Target, a bacterial HicB family protein: MSYLKYKGYLGTIEPDLETGELFGKLAFIRDLITYEAETLKALEKAFQESVDGYLESCAELGKSPDQPFKGTFNVRISPELHRKAVLASSNSLNAFVSDAIQEKLMRLGA

Starting binder, a nanobody (VHH): QVQLVESGGGLVQAEGSLRLSCLVSGDYGRYGTTGWYRQAPGKQREFVARINFNGGTSYADSVRGRFTISKDNSKKTLYLQMGSLQPEDTAVYYCRLLSYDIYWGQGTQVTVSS

Modelled complex:
């Protein structure tokens, strides 16, 4: 999946088959910000303007902008895996899980 | 539920003017994208004008300089001021909102006679 990137935000790229245009939204955040345009080049410009407008709106409202990928997330795993991960951690569960994710990503070619 | 209702269409002579309105109701968020599209018989729906949530606008080349898009957030209403109308502008005009989903209004007929 390819994303537009600007100021730490990611944006989706989606076709609108009814109009023949492109659209998208800021990805991996709770606030919903959309953009659309007729070409990929124009869509990138619309995306960047949407990020800038979102940040400006947040500042005017005194609101902290949502950020993607804060490094904190919740998962559910089996009690067995949970116990094994805790017991296998030598210095922290956070470090153990981070290393495991990195190892898995390396095996997938990421 | 999000609903869009267009109004203001009708019959007008060439070089005349019309103002279309689109009332948006329901919970659609702060940062959506709104616009106007049109469809003539036997043709694909085409882009006319767009306004983003912070007021930036864009126009199809065929209407630039003749049409003006605007919105009133307090009234939840999108407008299209159409000037210097030509027979080629004859179409059903649709209001569109891109937010949680893509939403369309029912359309309003604009007919420009020569």
């Amino acid at each position: 999946m390819s994303y537009l990137k600007y100021k730490g935000y990611l944006g989706t790229i989606e076709p609108d088959l009814e109009t023949g245009e492109l659209f998208g939204k800021l990805a991996f955040i709770r606030d919903l910000i959309t953009y659309e345009a007729e070409t990929l080049k124009a869509l990138e410009k619309a995306f960047q303007e949407s990020v800038d407008g979102y940040l400006e709106s947040c500042a005017e409202l005194g609101k902290s902008p949502d950020q993607p990928f804060k490094g904190t997330f919740n998962v559910r795993i089996s009690p067995e895996l949970h116990r094994k991960a805790v017991l296998a951690s030598s210095n922290s569960l956070n470090a153990f899980v981070s290393d495991a994710i990195q190892e898995k990503l390396m095996r997938l070619g990421a | 539920q999000v609903q869009l209702v267009e109004s203001g269409g009708g019959l007008v002579q060439a070089e005349g003017s019309l103002r279309l309105s689109c009332l948006v109701s329901g919970d659609y968020g702060r940062y959506g994208t709104t616009g106007w599209y049109r469809q003539a018989p036997g043709k694909q729906r085409e882009f006319v004008a767009r306004i983003n949530f912070n007021g930036g606008t864009s126009y199809a080349d065929s209407v630039r300089g003749r049409f003006t898009i605007s919105k009133d957030n307090s009234k939840k209403t999108l407008y299209l001021q159409m000037g210097s109308l030509q027979p080629e502008d004859t179409a059903v005009y649709y209001c569109r909102l891109l937010s949680y989903d893509i939403y369309w209004g029912q359309g309003t007929q604009v007919t420009v006679s020569s």

The site combines a strand surface (target D16, E21, F23 and T34 to A37), adjoining loops that include D31 to I33, and a helix running through E49 to L61. Numbering is sequential along each chain, not by an antibody scheme, and residues belong to the binder unless marked as the target's. All structures and binding outcomes here are computed, and none is measured.

The first variant is R30L/Y31N/S99W. In CDR1, R30 rests on target L61, while Y31 lies against target D31 to I33 and Y54 and hydrogen bonds to target T34 and S57. S99 only grazes the target. The model expects binding to fall sharply. W99 reaches target L32, but L30 and N31 make no lasting contact, which probably leaves CDR1 poorly anchored.

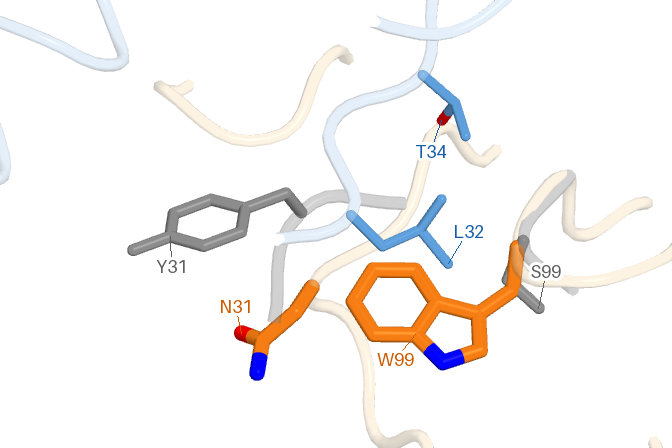
Y31N and S99W near target L32 and T34, with the old binder overlaid on the new pose, old side chains gray, new ones orange and target residues blue. In every panel, a dashed line is a polar contact in that particular model; some don't hold up in repeat predictions, and the text doesn't count them.

Y31I/R50P/Y100D alters all three CDRs. Besides the Y31 contacts, it involves the salt bridges from R50 to target E21 and E36, and the packing of Y100 on target L32. The variant is predicted to be a far worse binder. It has no reliable placement, and the loss of two rings and a complementary charge could all contribute.

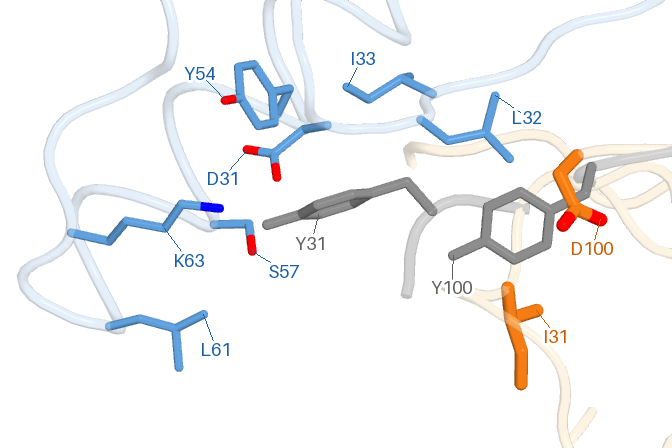
Y31I and Y100D overlaid on the earlier pose, near target D31 to I33, Y54 and S57.

Y31R/T33L/R50H again replaces Y31 and R50, along with T33, which hydrogen bonds to target T34 and touches target E36. Predicted affinity drops far below that of the starting design. The model settles on no dependable complex, so the changes cannot be judged separately.

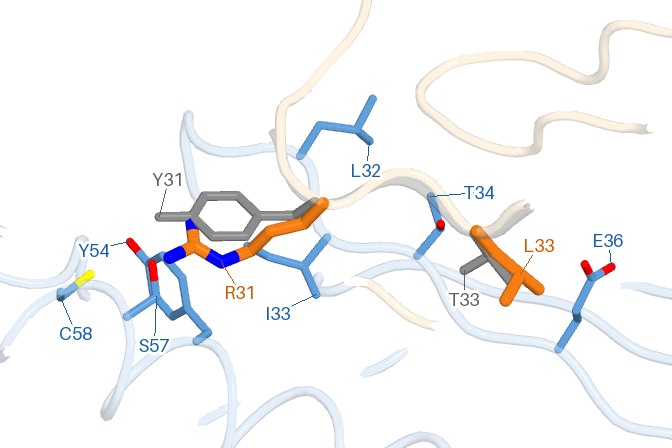
Y31R and T33L overlaid on the earlier pose, near target L32 to T34, E36 and Y54.

In G29S/T33V/D101E, only T33 starts with steady contacts, chiefly its hydrogen bonds to target T34. The modelled hold on the target tightens, and this variant becomes the current lead. V33 keeps the backbone hydrogen bond and packs along target T34 to E36. S29 touches target L32 and bonds to its backbone, Y37 gains a bond to target E36, and E101 stays unengaged. The added packing and the new CDR1 attachment are both plausible causes.

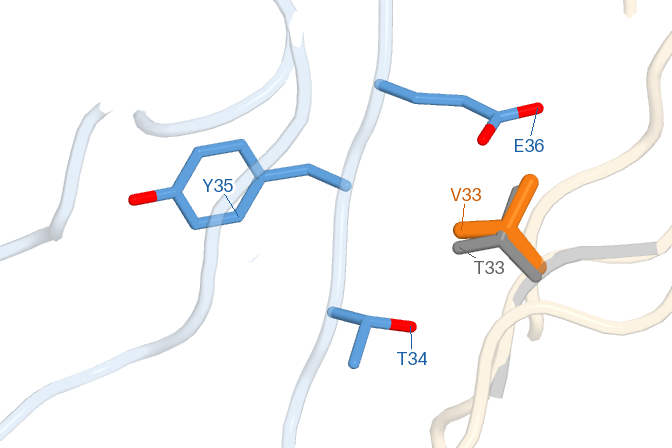
T33V beside target T34, Y35 and E36.

V33L enlarges the side chain lying along target T34 to E36. Predicted affinity declines from the current lead. L33 retains its backbone bond but no longer packs on target T34, and Y31 loses its backbone bond to that residue. The longer leucine may disturb the close approach of the two main chains.

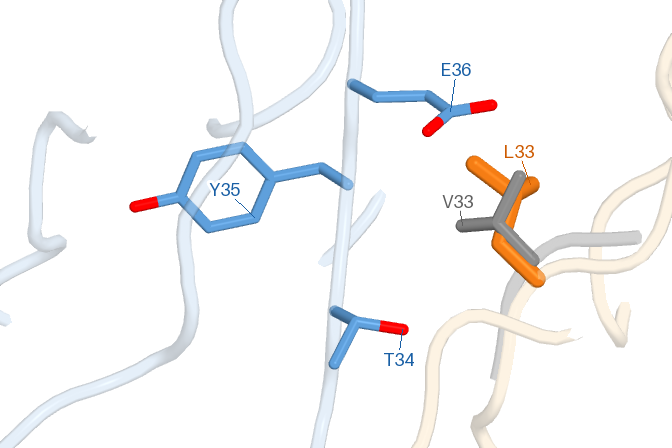
V33L beside target T34, Y35 and E36.

V33T/T34L/S58D reverts the valine on the target strand and changes two residues with no steady contact. The computed association is disfavored relative to the current lead. T33 recovers its hydrogen bonds but gives up packing on target T34 and Y35, and Y37 loses its bond to target E36. This suggests that packing serves better than a hydroxyl here, although L34 and D58 could act indirectly.

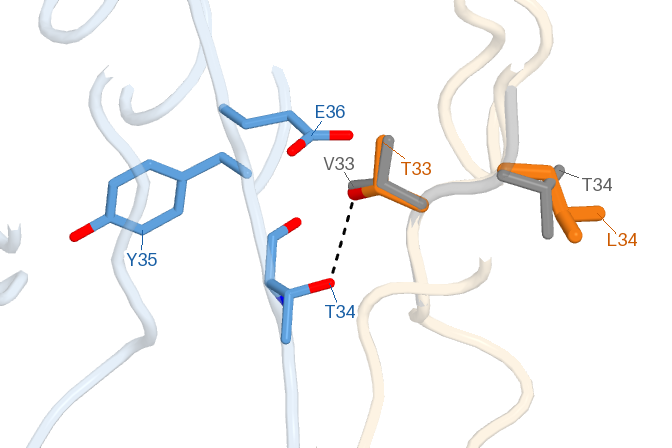
V33T and T34L near target T34, Y35 and E36.

N54I/S99K/Y100D changes N54, which touches target G53, and S99 and Y100, both beside target L32. The model expects binding to fall. I54 adds contact with target E49, but K99 and D100 only brush target L32, and S29 loses its grip on it. Removing the tyrosine ring may leave this loop less well held.

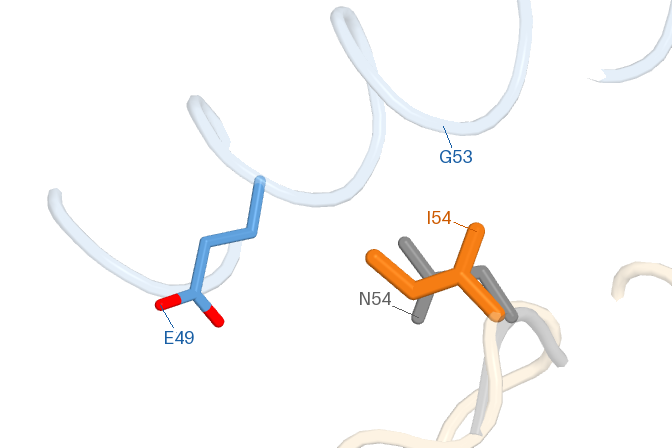
N54I beside target E49 and G53.

Y31R/R50P/F53I replaces Y31 and F53, which both pack on target I33 and Y54, and R50, here bridging target E21, E36 and E38. The result is a far worse binder in the model. No trustworthy pose emerges, plausibly because the aromatic packing and the salt bridges go together.

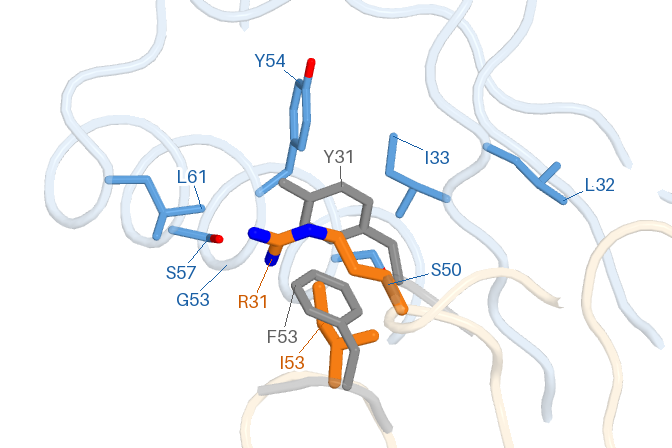
Y31R and F53I overlaid on the earlier pose, near target I33, S50, G53 and Y54.

Y31F/G32P/R50W involves the same Y31 and R50 contacts, plus G32, which skims target T34. The variant shows a large predicted loss in affinity. Its placement is uncertain even though position 31 remains aromatic. Proline may distort CDR1, and tryptophan cannot supply the charge of R50.

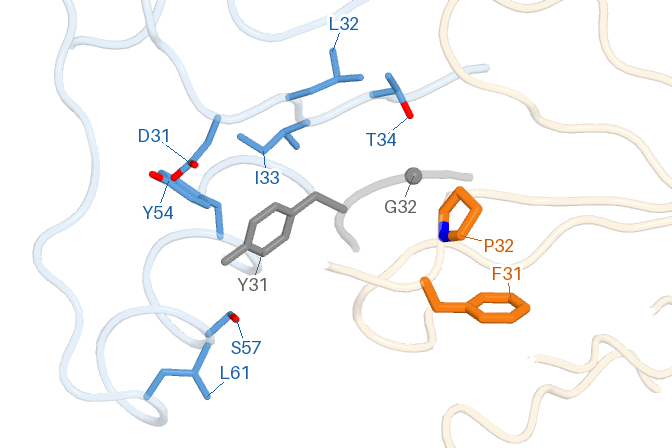
Y31F and G32P overlaid on the earlier pose, near target D31 to T34 and Y54.

R96K changes the CDR3 residue that forms salt bridges with target D16 and E36. The modelled hold is essentially unchanged, and the current lead keeps R96. K96 preserves both bridges and also reaches target E21, so either basic side chain appears to suit this acidic patch.

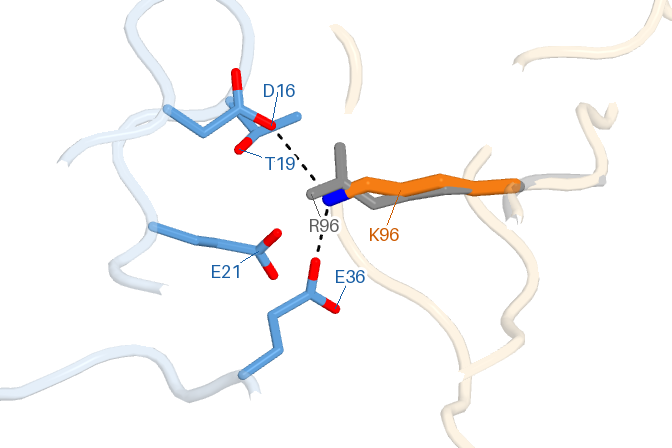
R96K among target D16, T19, E21 and E36.

Y31W enlarges the ring that packs on target I33, Y54 and S57. Predicted affinity improves, and the variant becomes the current lead. W31 keeps the backbone bond to target T34 and the packing on target I33 and Y54, adds target D31, L32 and K63, and hydrogen bonds to target S57. R30 also regains target L61, a contact absent from the previous lead. The indole probably fills the space between loop and helix more completely.

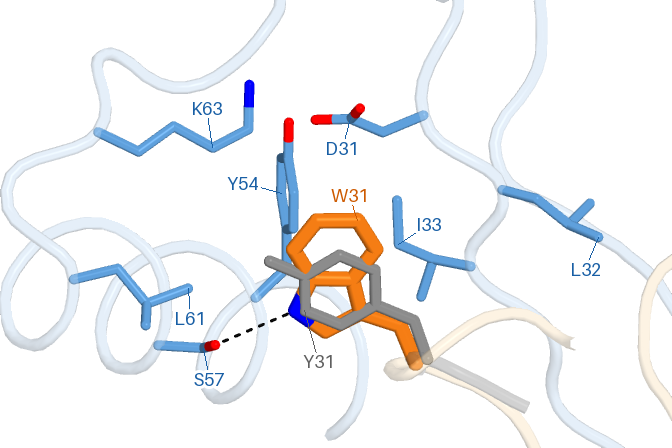
Y31W among target D31 to I33, Y54, S57, L61 and K63.

In N54I/S99D/Y100R, N54 starts with a hydrogen bond to the backbone of target E49, S99 has only marginal contacts, and Y100 packs on target L32. The computed association is favored, making this the current lead. I54 packs on target E49 and G53, R100 maintains contact with target L32, and framework R45 gains a salt bridge to target E18. N54I also appears in the less favorable K99/D100 variant, so the difference may lie at positions 99 and 100 or in the W31 background.

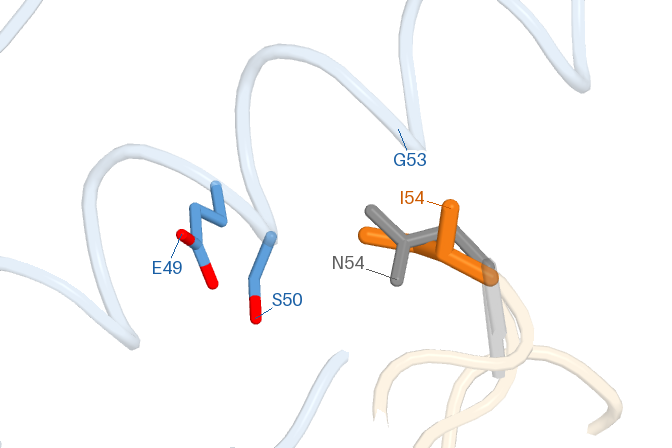
N54I beside target E49, S50 and G53.

R30G removes the side chain resting on target L61. The model expects binding to fall steeply. G30 makes no steady contact, W31 loses target L32 and its bond to target S57, and I54 loses target E49. R30 may therefore help position its neighbors, or glycine may make CDR1 too flexible.

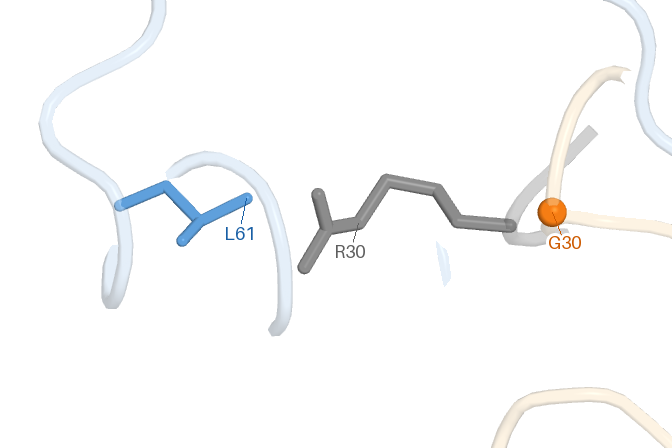
R30G beside target L61.

W31T/G32L/L98S changes the broadly engaged W31, the marginal G32, and L98, which packs on target F23, T34 and E36. The variant is predicted to be a much worse binder. Backbone bonds to target T34 survive, L32 touches target L32, and S98 bonds to target E36. However, T31 no longer reaches the helix, S98 loses the packing on target F23, and S29 and R30 lose their contacts. The small polar residues apparently cannot replace the buried surface.

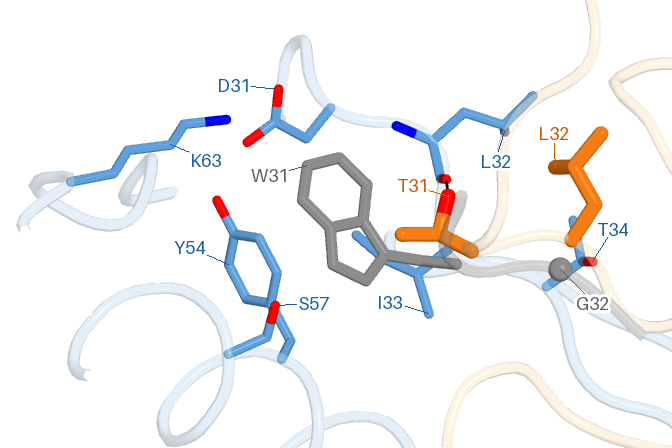
W31T and G32L near target D31 to T34, Y54, S57 and K63.

R50F/I54T/R100V replaces R50, with its bridges to target E21, E36 and E38, as well as I54 on the target helix and R100 on target L32. Predicted affinity falls far below the current lead. The model finds no reliable pose, as with every variant lacking R50. Uncompensated target carboxylates are a likely cause, although R50 is never changed alone.

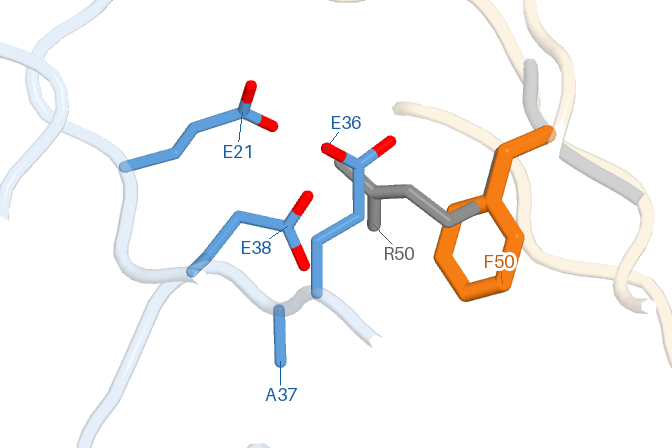
R50F overlaid on the earlier pose, near target E21, E36, A37 and E38.

R100I changes only the arginine that packs on target L32. The modelled hold stays about the same, and R100 is retained. I100 makes the same contact, suggesting that packing matters more here than positive charge.

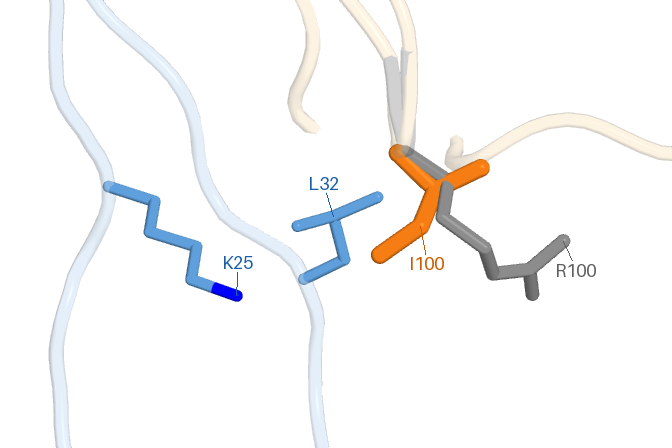
R100I near target K25 and L32.

The best design overall carries G29S/Y31W/T33V/N54I/S99D/Y100R/D101E. Its interface is modelled with confidence, and its predicted binding is far better than that of the start.

Final sequence: QVQLVESGGGLVQAEGSLRLSCLVSGDYSRWGVTGWYRQAPGKQREFVARINFIGGTSYADSVRGRFTISKDNSKKTLYLQMGSLQPEDTAVYYCRLLDREIYWGQGTQVTVSS

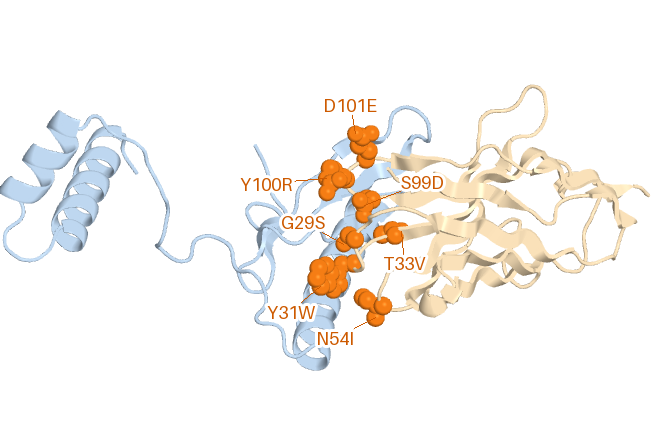
The final complex, with the target pale blue, the binder pale orange and the side chains that differ from the start as orange spheres.

The predictions favor a binder that combines close packing around target L32 to Y35 and the helix with positive charge opposite the acidic strands. In CDR1, they favor tryptophan at 31, arginine over glycine at 30, and compact valine over leucine at 33, with the backbone bonds to target T34 intact. S29 and I54 add contacts, while F53 and L98 provide hydrophobic packing on the helix and target F23, though none of these four is tested alone.

R50 faces target E21, E36 and E38 in every confidently placed design, and position 96 accepts arginine or lysine. Position 100 accepts arginine or isoleucine against target L32. The predictions argue against glycine at 30 and leucine at 33 and, on the evidence of combined changes, against nonaromatic residues at 31, aspartate at 100 and any loss of the charge at 50.